Fitting a Small Binder to a PIN-Domain Protein

A tyrosine stands out from a helix on the target, amid small greasy side chains, a histidine and some aspartates. The protein is a putative PIN-domain nuclease from Actinomycetes, possibly part of a toxin-antitoxin system, and the sequence may cover just one domain. Every structure and binding effect here comes from computation, not measurement.

Target sequence: MRFLADKNISVRLCDHLRAAGHDAVHVDHVGLYDAGDADLLEHARFDQRVVVSAFTDFGLLLAAQRSYGPSVLLTREISVAPAAVLADYFLAHLDLVAHDLRQGAIVAFGAHGIRVRRLPLG

Starting binder, 65 residues: MSKEMMESFQKFVKENRAAIKKMNDDQLTALGKLFIQLLEKKLGKELSRTEKTHFTLGMFVAAAQ

Predicted structure:
Amino acid sequence: MRFLADKNISVRLCDHLRAAGHDAVHVDHVGLYDAGDADLLEHARFDQRVVVSAFTDFGLLLAAQRSYGPSVLLTREISVAPAAVLADYFLAHLDLVAHDLRQGAIVAFGAHGIRVRRLPLG
Amino acid sequence: MSKEMMESFQKFVKENRAAIKKMNDDQLTALGKLFIQLLEKKLGKELSRTEKTHFTLGMFVAAAQ
Repeated sequence: MRFLADKNISVRLCDHLRAAGHDAVHVDHVGLYDAGDADLLEHARFDQRVVVSAFTDFGLLLAAQRSYGPSVLLTREISVAPAAVLADYFLAHLDLVAHDLRQGAIVAFGAHGIRVRRLPLG
Repeated sequence: MSKEMMESFQKFVKENRAAIKKMNDDQLTALGKLFIQLLEKKLGKELSRTEKTHFTLGMFVAAAQ
């Protein structure tokens, strides 16, 4: 699967995802470090990437655009874990949410489970 | 993940909170593995990959609270 990691995601998480065979890029490495949230979403949609972010809720932007994408994966409070531990969790749960991510969704990983909001948001 | 598993985890964290807050990353990883082994023995079955990763990650979340 293709990912674009926001600046609040460790570059090391991208390294782990790539080692597992995913196409993961970080905003630092594609000249998007200073991009605003709307520009990040536009780049991800154009390049067909799932946005990975720890804390940014893209919901207002996606709702205002009535957009079917990009999909977003939120790590939230679990981002306190080391990159290797977070990557193991991510890779173990990815198949459970892959269908939703391909159709257009905001998926939140959390200490209490996984939440899915289908796009477009109402 | 069953309610029984989550309650066992919450009890384990509560009983060990002071120690958990002092642990480094390697110690928290080892504690997660220990909890998984104890839970597997209690339940008489192996946990799934998603369950194992959830509890390992859960130790780090618990340490941060």

That tyrosine is the target's Tyr89. The binder lays its third helix across the site, from Ala92 and His93 at one end to Val80 at the other. Each round alters the running best, initially the starting design, and is compared with it.

Q: Would leucine in place of the binder's Phe60 make predicted binding worse or better?

A: Much worse. From the third helix, Phe60 covers the target's Ala81, Pro82 and Val85. With leucine, the binder cannot be placed reliably, so there are no new contacts to read. Aromatic rings sit well against proline, and a smaller, branched side chain may be a poor substitute.

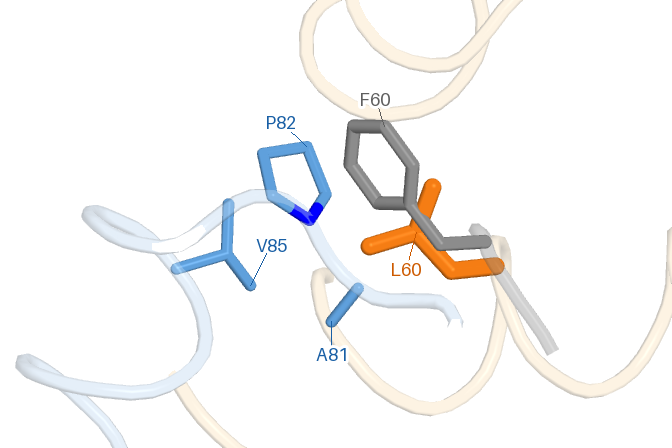
Leucine in place of Phe60 near Ala81, Pro82 and Val85, with the old side chain gray, the new one orange and target residues blue. The close-ups each come from a single predicted structure, whose polar contacts are dashed; the text counts only contacts that most of the models share.

Q: Does arginine in place of the binder's Phe60 tend to improve or spoil modelled binding?

A: It spoils it badly. Again the position of the binder becomes uncertain. The side chains that Phe60 covers are all nonpolar, so a positive charge would probably find no partner there.

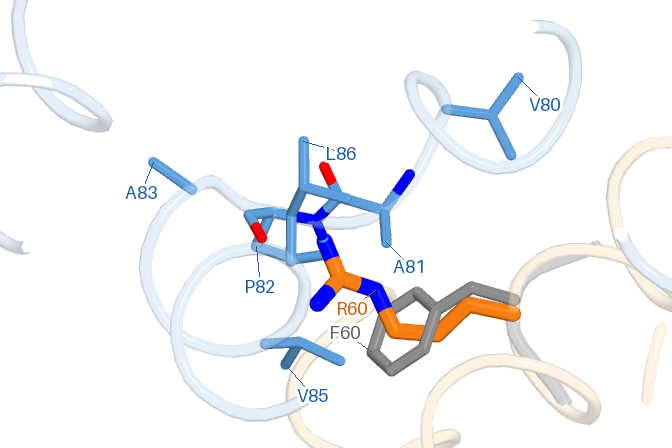
Arginine in place of Phe60, laid onto the earlier design's pose, near target residues Val80 to Ala83, Val85 and Leu86.

Q: Would tyrosine in place of the binder's Ala64 strengthen the predicted grip?

A: No, it weakens it. Ala64, at the end of the third helix, rests against the target's Val80. Tyrosine touches the same residue and finds no other, which suggests that a methyl group is enough here.

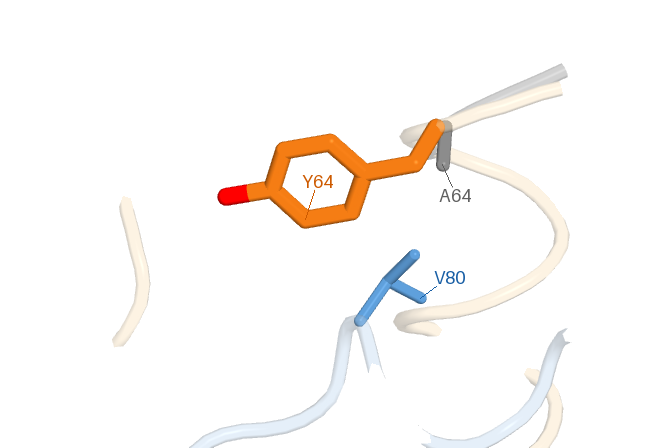
Tyrosine in place of Ala64, beside the target's Val80.

Q: Does isoleucine in place of the binder's Thr50 make it stick better in the model?

A: No, it sticks less well. Near the start of the third helix, Thr50 meets the target's Ala92 and His93. Isoleucine keeps both and reaches Leu96 too, so the contacts alone do not explain the loss. Perhaps this spot favors some polarity.

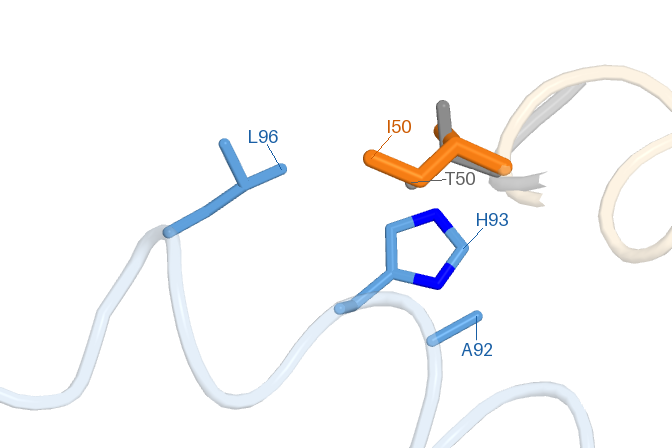
Isoleucine in place of Thr50, with the target's Ala92, His93 and Leu96.

Q: Is a gain, a loss or no change predicted from phenylalanine in place of the binder's Val61?

A: A large loss. Val61, in the third helix, touches the target's Ile78. The ring adds Glu77, Val80 and Ala111, but the binder's Leu57 loses Ala81 and Leu86, and its Ala64 loses Val80. The extra bulk seems to push the neighboring parts of the helix out of position.

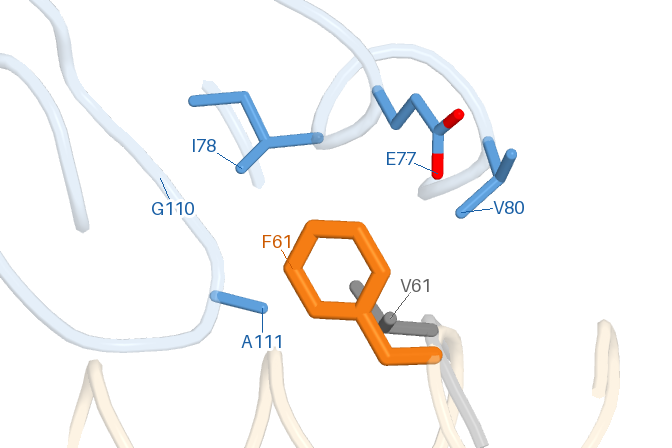
Phenylalanine in place of Val61, among the target's Glu77, Ile78, Val80, Gly110 and Ala111.

Q: How do lysine in place of the binder's Leu31 and isoleucine in place of its Thr56 change predicted affinity?

A: They probably raise it, and both enter the running best. Position 31, in the second helix, has no lasting contact with the target before or after. Position 56, in the third, only grazes the target's Val85 either way. Isoleucine is a natural neighbor for valine, but the contacts do not account for the gain, and neither swap can be credited alone.

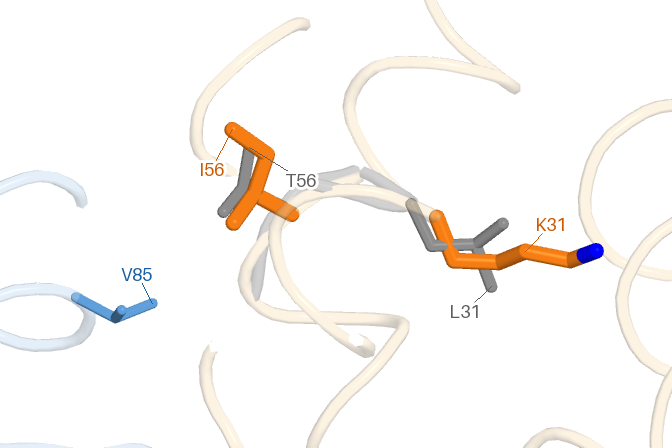
Isoleucine in place of Thr56 and lysine in place of Leu31, with the target's Val85.

Q: Would lysine in place of the binder's Thr50 make computed binding worse or better?

A: Better, and the swap is kept. Lysine retains the target's Ala92 and His93, reaches Leu96, donates a hydrogen bond to the Ala92 backbone and forms a salt bridge with Asp95. The binder's Leu57 also picks up Val85. Lysine seems to suit this mixed surface by offering a greasy stem and a charged tip.

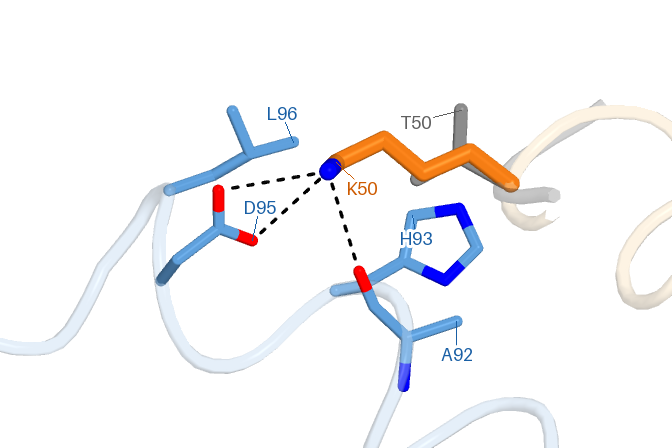
Lysine in place of Thr50, with the target's Ala92, His93, Asp95 and Leu96.

Q: Does isoleucine in place of the binder's Lys50 tend to improve or spoil predicted binding?

A: It spoils it severely. Isoleucine still lies against the target's Ala92, His93 and Leu96, but the hydrogen bond and salt bridge disappear. Those polar links therefore look like the source of lysine's advantage, and Lys50 stays.

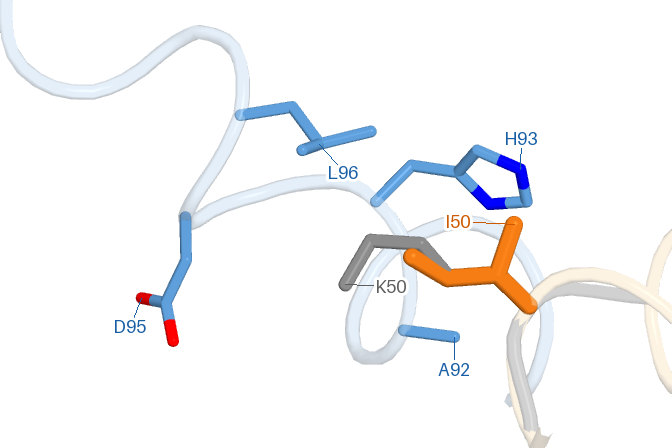
Isoleucine in place of Lys50, with the target's Ala92, His93, Asp95 and Leu96.

Q: Would glutamate in place of the binder's Asp25, with phenylalanine in place of its Leu57, strengthen the modelled grip?

A: No, the grip is far weaker. Position 25, in the second helix, touches the target's Pro82 with either acid. Leu57, midway along the third helix, nestles among Ile78, Val85, Leu86 and Tyr89. Phenylalanine trades Ile78 for Ala81, and the binder's Val61 loses Ile78 as well. Crowding by the ring is plausible, though glutamate may share the blame.

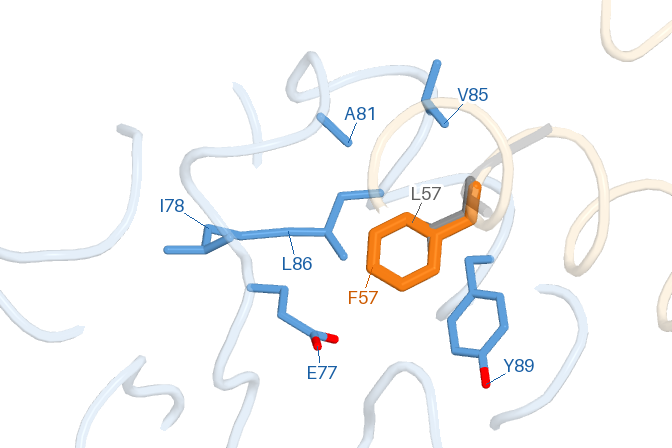
Phenylalanine in place of Leu57, among the target's Glu77, Ile78, Ala81, Val85, Leu86 and Tyr89.

Q: Does valine in place of the binder's Leu57 make it stick better in the prediction?

A: Yes, and Val57 joins the running best. It gives up the target's Leu86 while holding Ile78, Val85 and Tyr89. A shorter side chain may let the helix settle more comfortably, so touching more residues is no guarantee of a better fit.

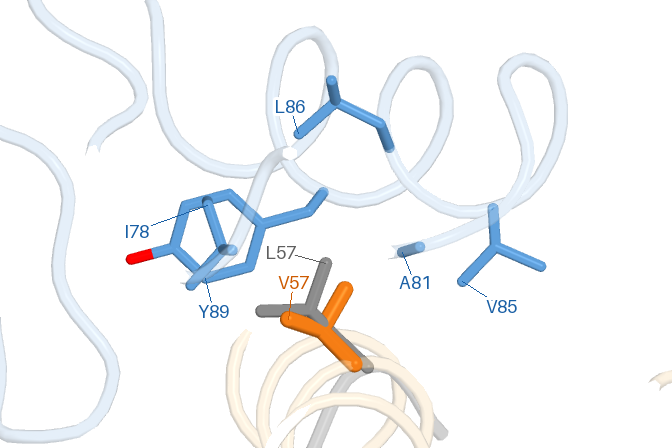
Valine in place of Leu57, among the target's Ile78, Ala81, Val85, Leu86 and Tyr89.

Q: Is a gain, a loss or no change expected from glutamine in place of the binder's Met6?

A: Essentially no change, so Met6 remains. This position is in the first helix, and neither side chain keeps in touch with the target, which may be why added polarity matters little.

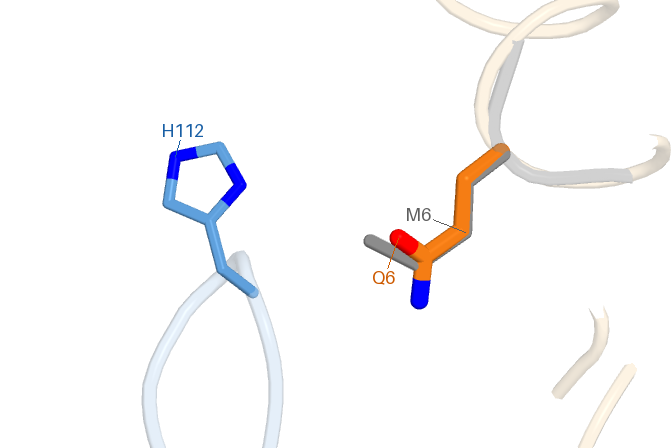
Glutamine in place of Met6, with the target's His112.

Q: How does methionine in place of the binder's His54 change computed affinity?

A: It probably leaves it about the same, and His54 stays. From the third helix, histidine hydrogen-bonds to the backbone of the target's Ala111, in a loop. Methionine gives up that bond and leans on Tyr89, His93 and Ala111. Meanwhile the binder's Met6 reaches His112, and its Lys50 backbone bonds to His93. The new contacts may simply offset the lost one.

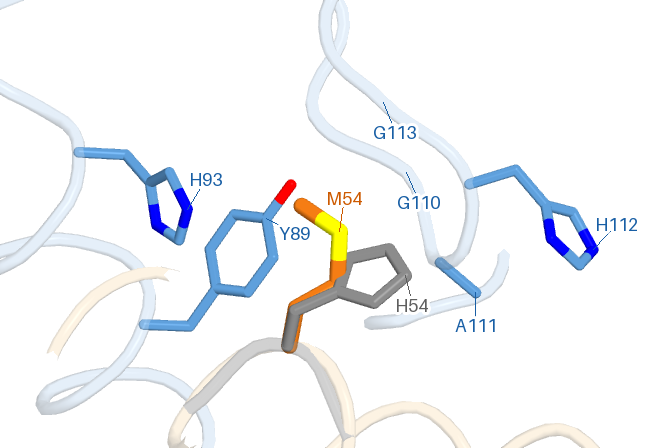
Methionine in place of His54, with the target's Tyr89, His93 and Gly110 to Gly113.

Q: Would asparagine in place of the binder's Asp25, with valine in place of its Ile56, make predicted binding worse or better?

A: Neither, and the pair is not adopted. Asparagine meets the target's Pro82 just as aspartate does. Ile56 by now rests against Val85, and valine does too. Unless the two effects cancel, neither the charge at 25 nor the extra carbon at 56 counts for much.

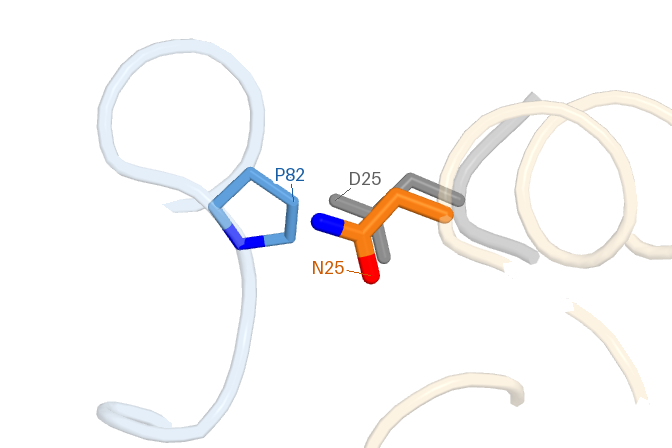
Asparagine in place of Asp25, beside the target's Pro82.

Q: Do asparagine in place of the binder's Thr53 and tyrosine in place of its Phe60 tend to improve or spoil modelled binding?

A: They spoil it greatly. Thr53, in the third helix, lies against the target's Asp88 and Tyr89, and asparagine adds Ala92. Tyrosine keeps Ala81, Pro82 and Val85, yet the binder's Ile56 and Val57 both lose Val85. A hydroxyl over that nonpolar patch may be unwelcome, but either swap could be responsible.

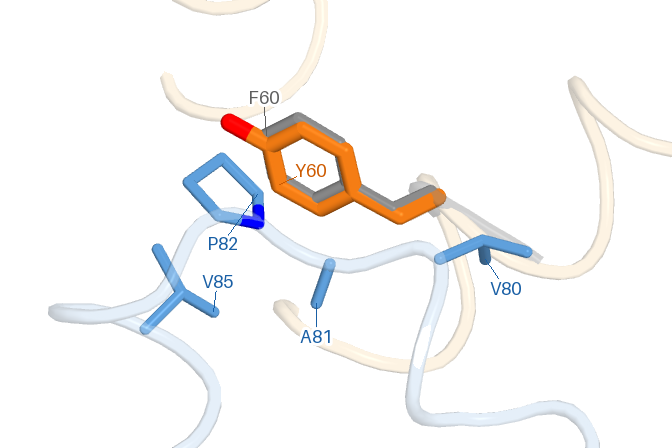
Tyrosine in place of Phe60, with the target's Val80, Ala81, Pro82 and Val85.

Q: Would tyrosine in place of the binder's His54, with isoleucine in place of its Val57, strengthen the computed grip?

A: No, it weakens. Tyrosine preserves the hydrogen bond to the target's Ala111 backbone and presses against Ala111 and Tyr89. Isoleucine keeps valine's partners and regains Leu86. Nothing lost explains the result. Both side chains grow, so crowding is possible, but their effects cannot be separated.

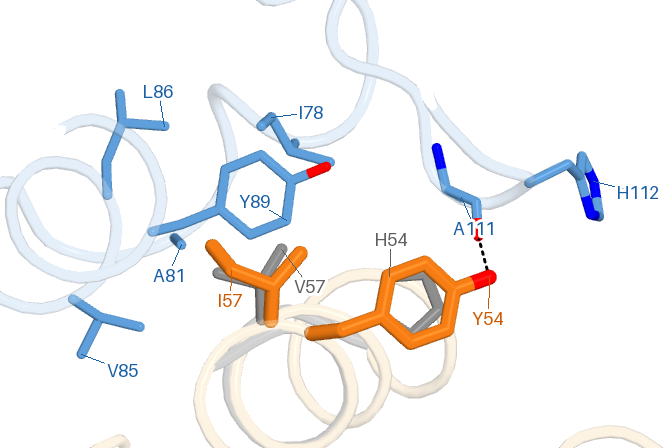
Isoleucine in place of Val57 and tyrosine in place of His54, with the target's Ile78, Ala81, Val85, Leu86, Tyr89, Ala111 and His112.

Q: Does leucine in place of Phe60, now in the current running best, make the binder stick better in the model?

A: No, it sticks far less well. This time the binder can be placed, and leucine touches the target's Ala81, Pro82 and Val85. But the binder's Ile56 and Val57 slip off Val85, suggesting that phenylalanine helps seat this whole stretch of helix.

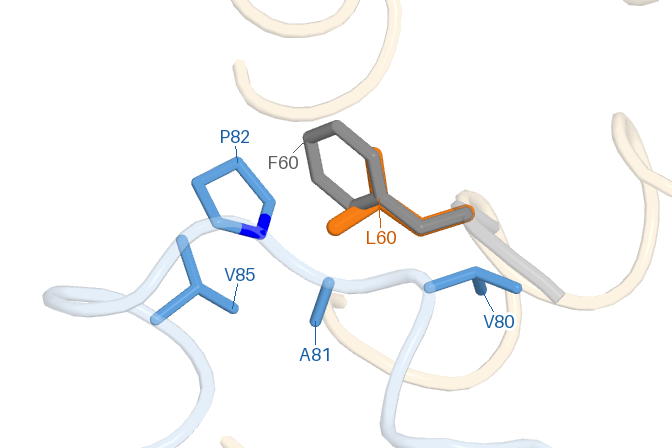
Leucine in place of Phe60, with the target's Val80, Ala81, Pro82 and Val85.

The best design overall carries Lys31, Lys50, Ile56 and Val57. It is predicted to bind far better than the starting design, with a confidently modelled interface.

Final binder: MSKEMMESFQKFVKENRAAIKKMNDDQLTAKGKLFIQLLEKKLGKELSRKEKTHFIVGMFVAAAQ

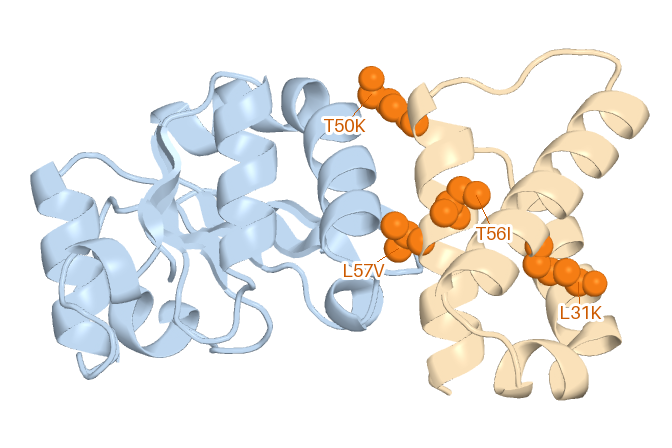
The whole final complex, with the target pale blue, the binder pale orange and side chains that differ from the start as orange spheres.

What, then, does this target want? The predictions favor a helix held at two chemically different places. Phenylalanine at binder position 60 covers the target's Ala81, Pro82 and Val85, while lysine at 50 reaches Asp95 and the Ala92 backbone. Compact nonpolar side chains suit the rest of that face: valine at 57 against the target's Ile78, Val85 and Tyr89, valine at 61 against Ile78, and alanine at 64 against Val80.

The binder's Thr53 and Arg49 also touch the target, though neither is tested alone. There appears to be some freedom elsewhere, with histidine or methionine at 54, isoleucine or valine at 56, and aspartate or asparagine at 25. The predictions argue against replacing Phe60 with leucine or arginine, putting isoleucine at 50, or adding aromatic bulk at 61 or 64. Tyrosine at 60 and larger side chains at 57 also look unpromising, although tyrosine there, like phenylalanine and isoleucine at 57, is seen only alongside another swap.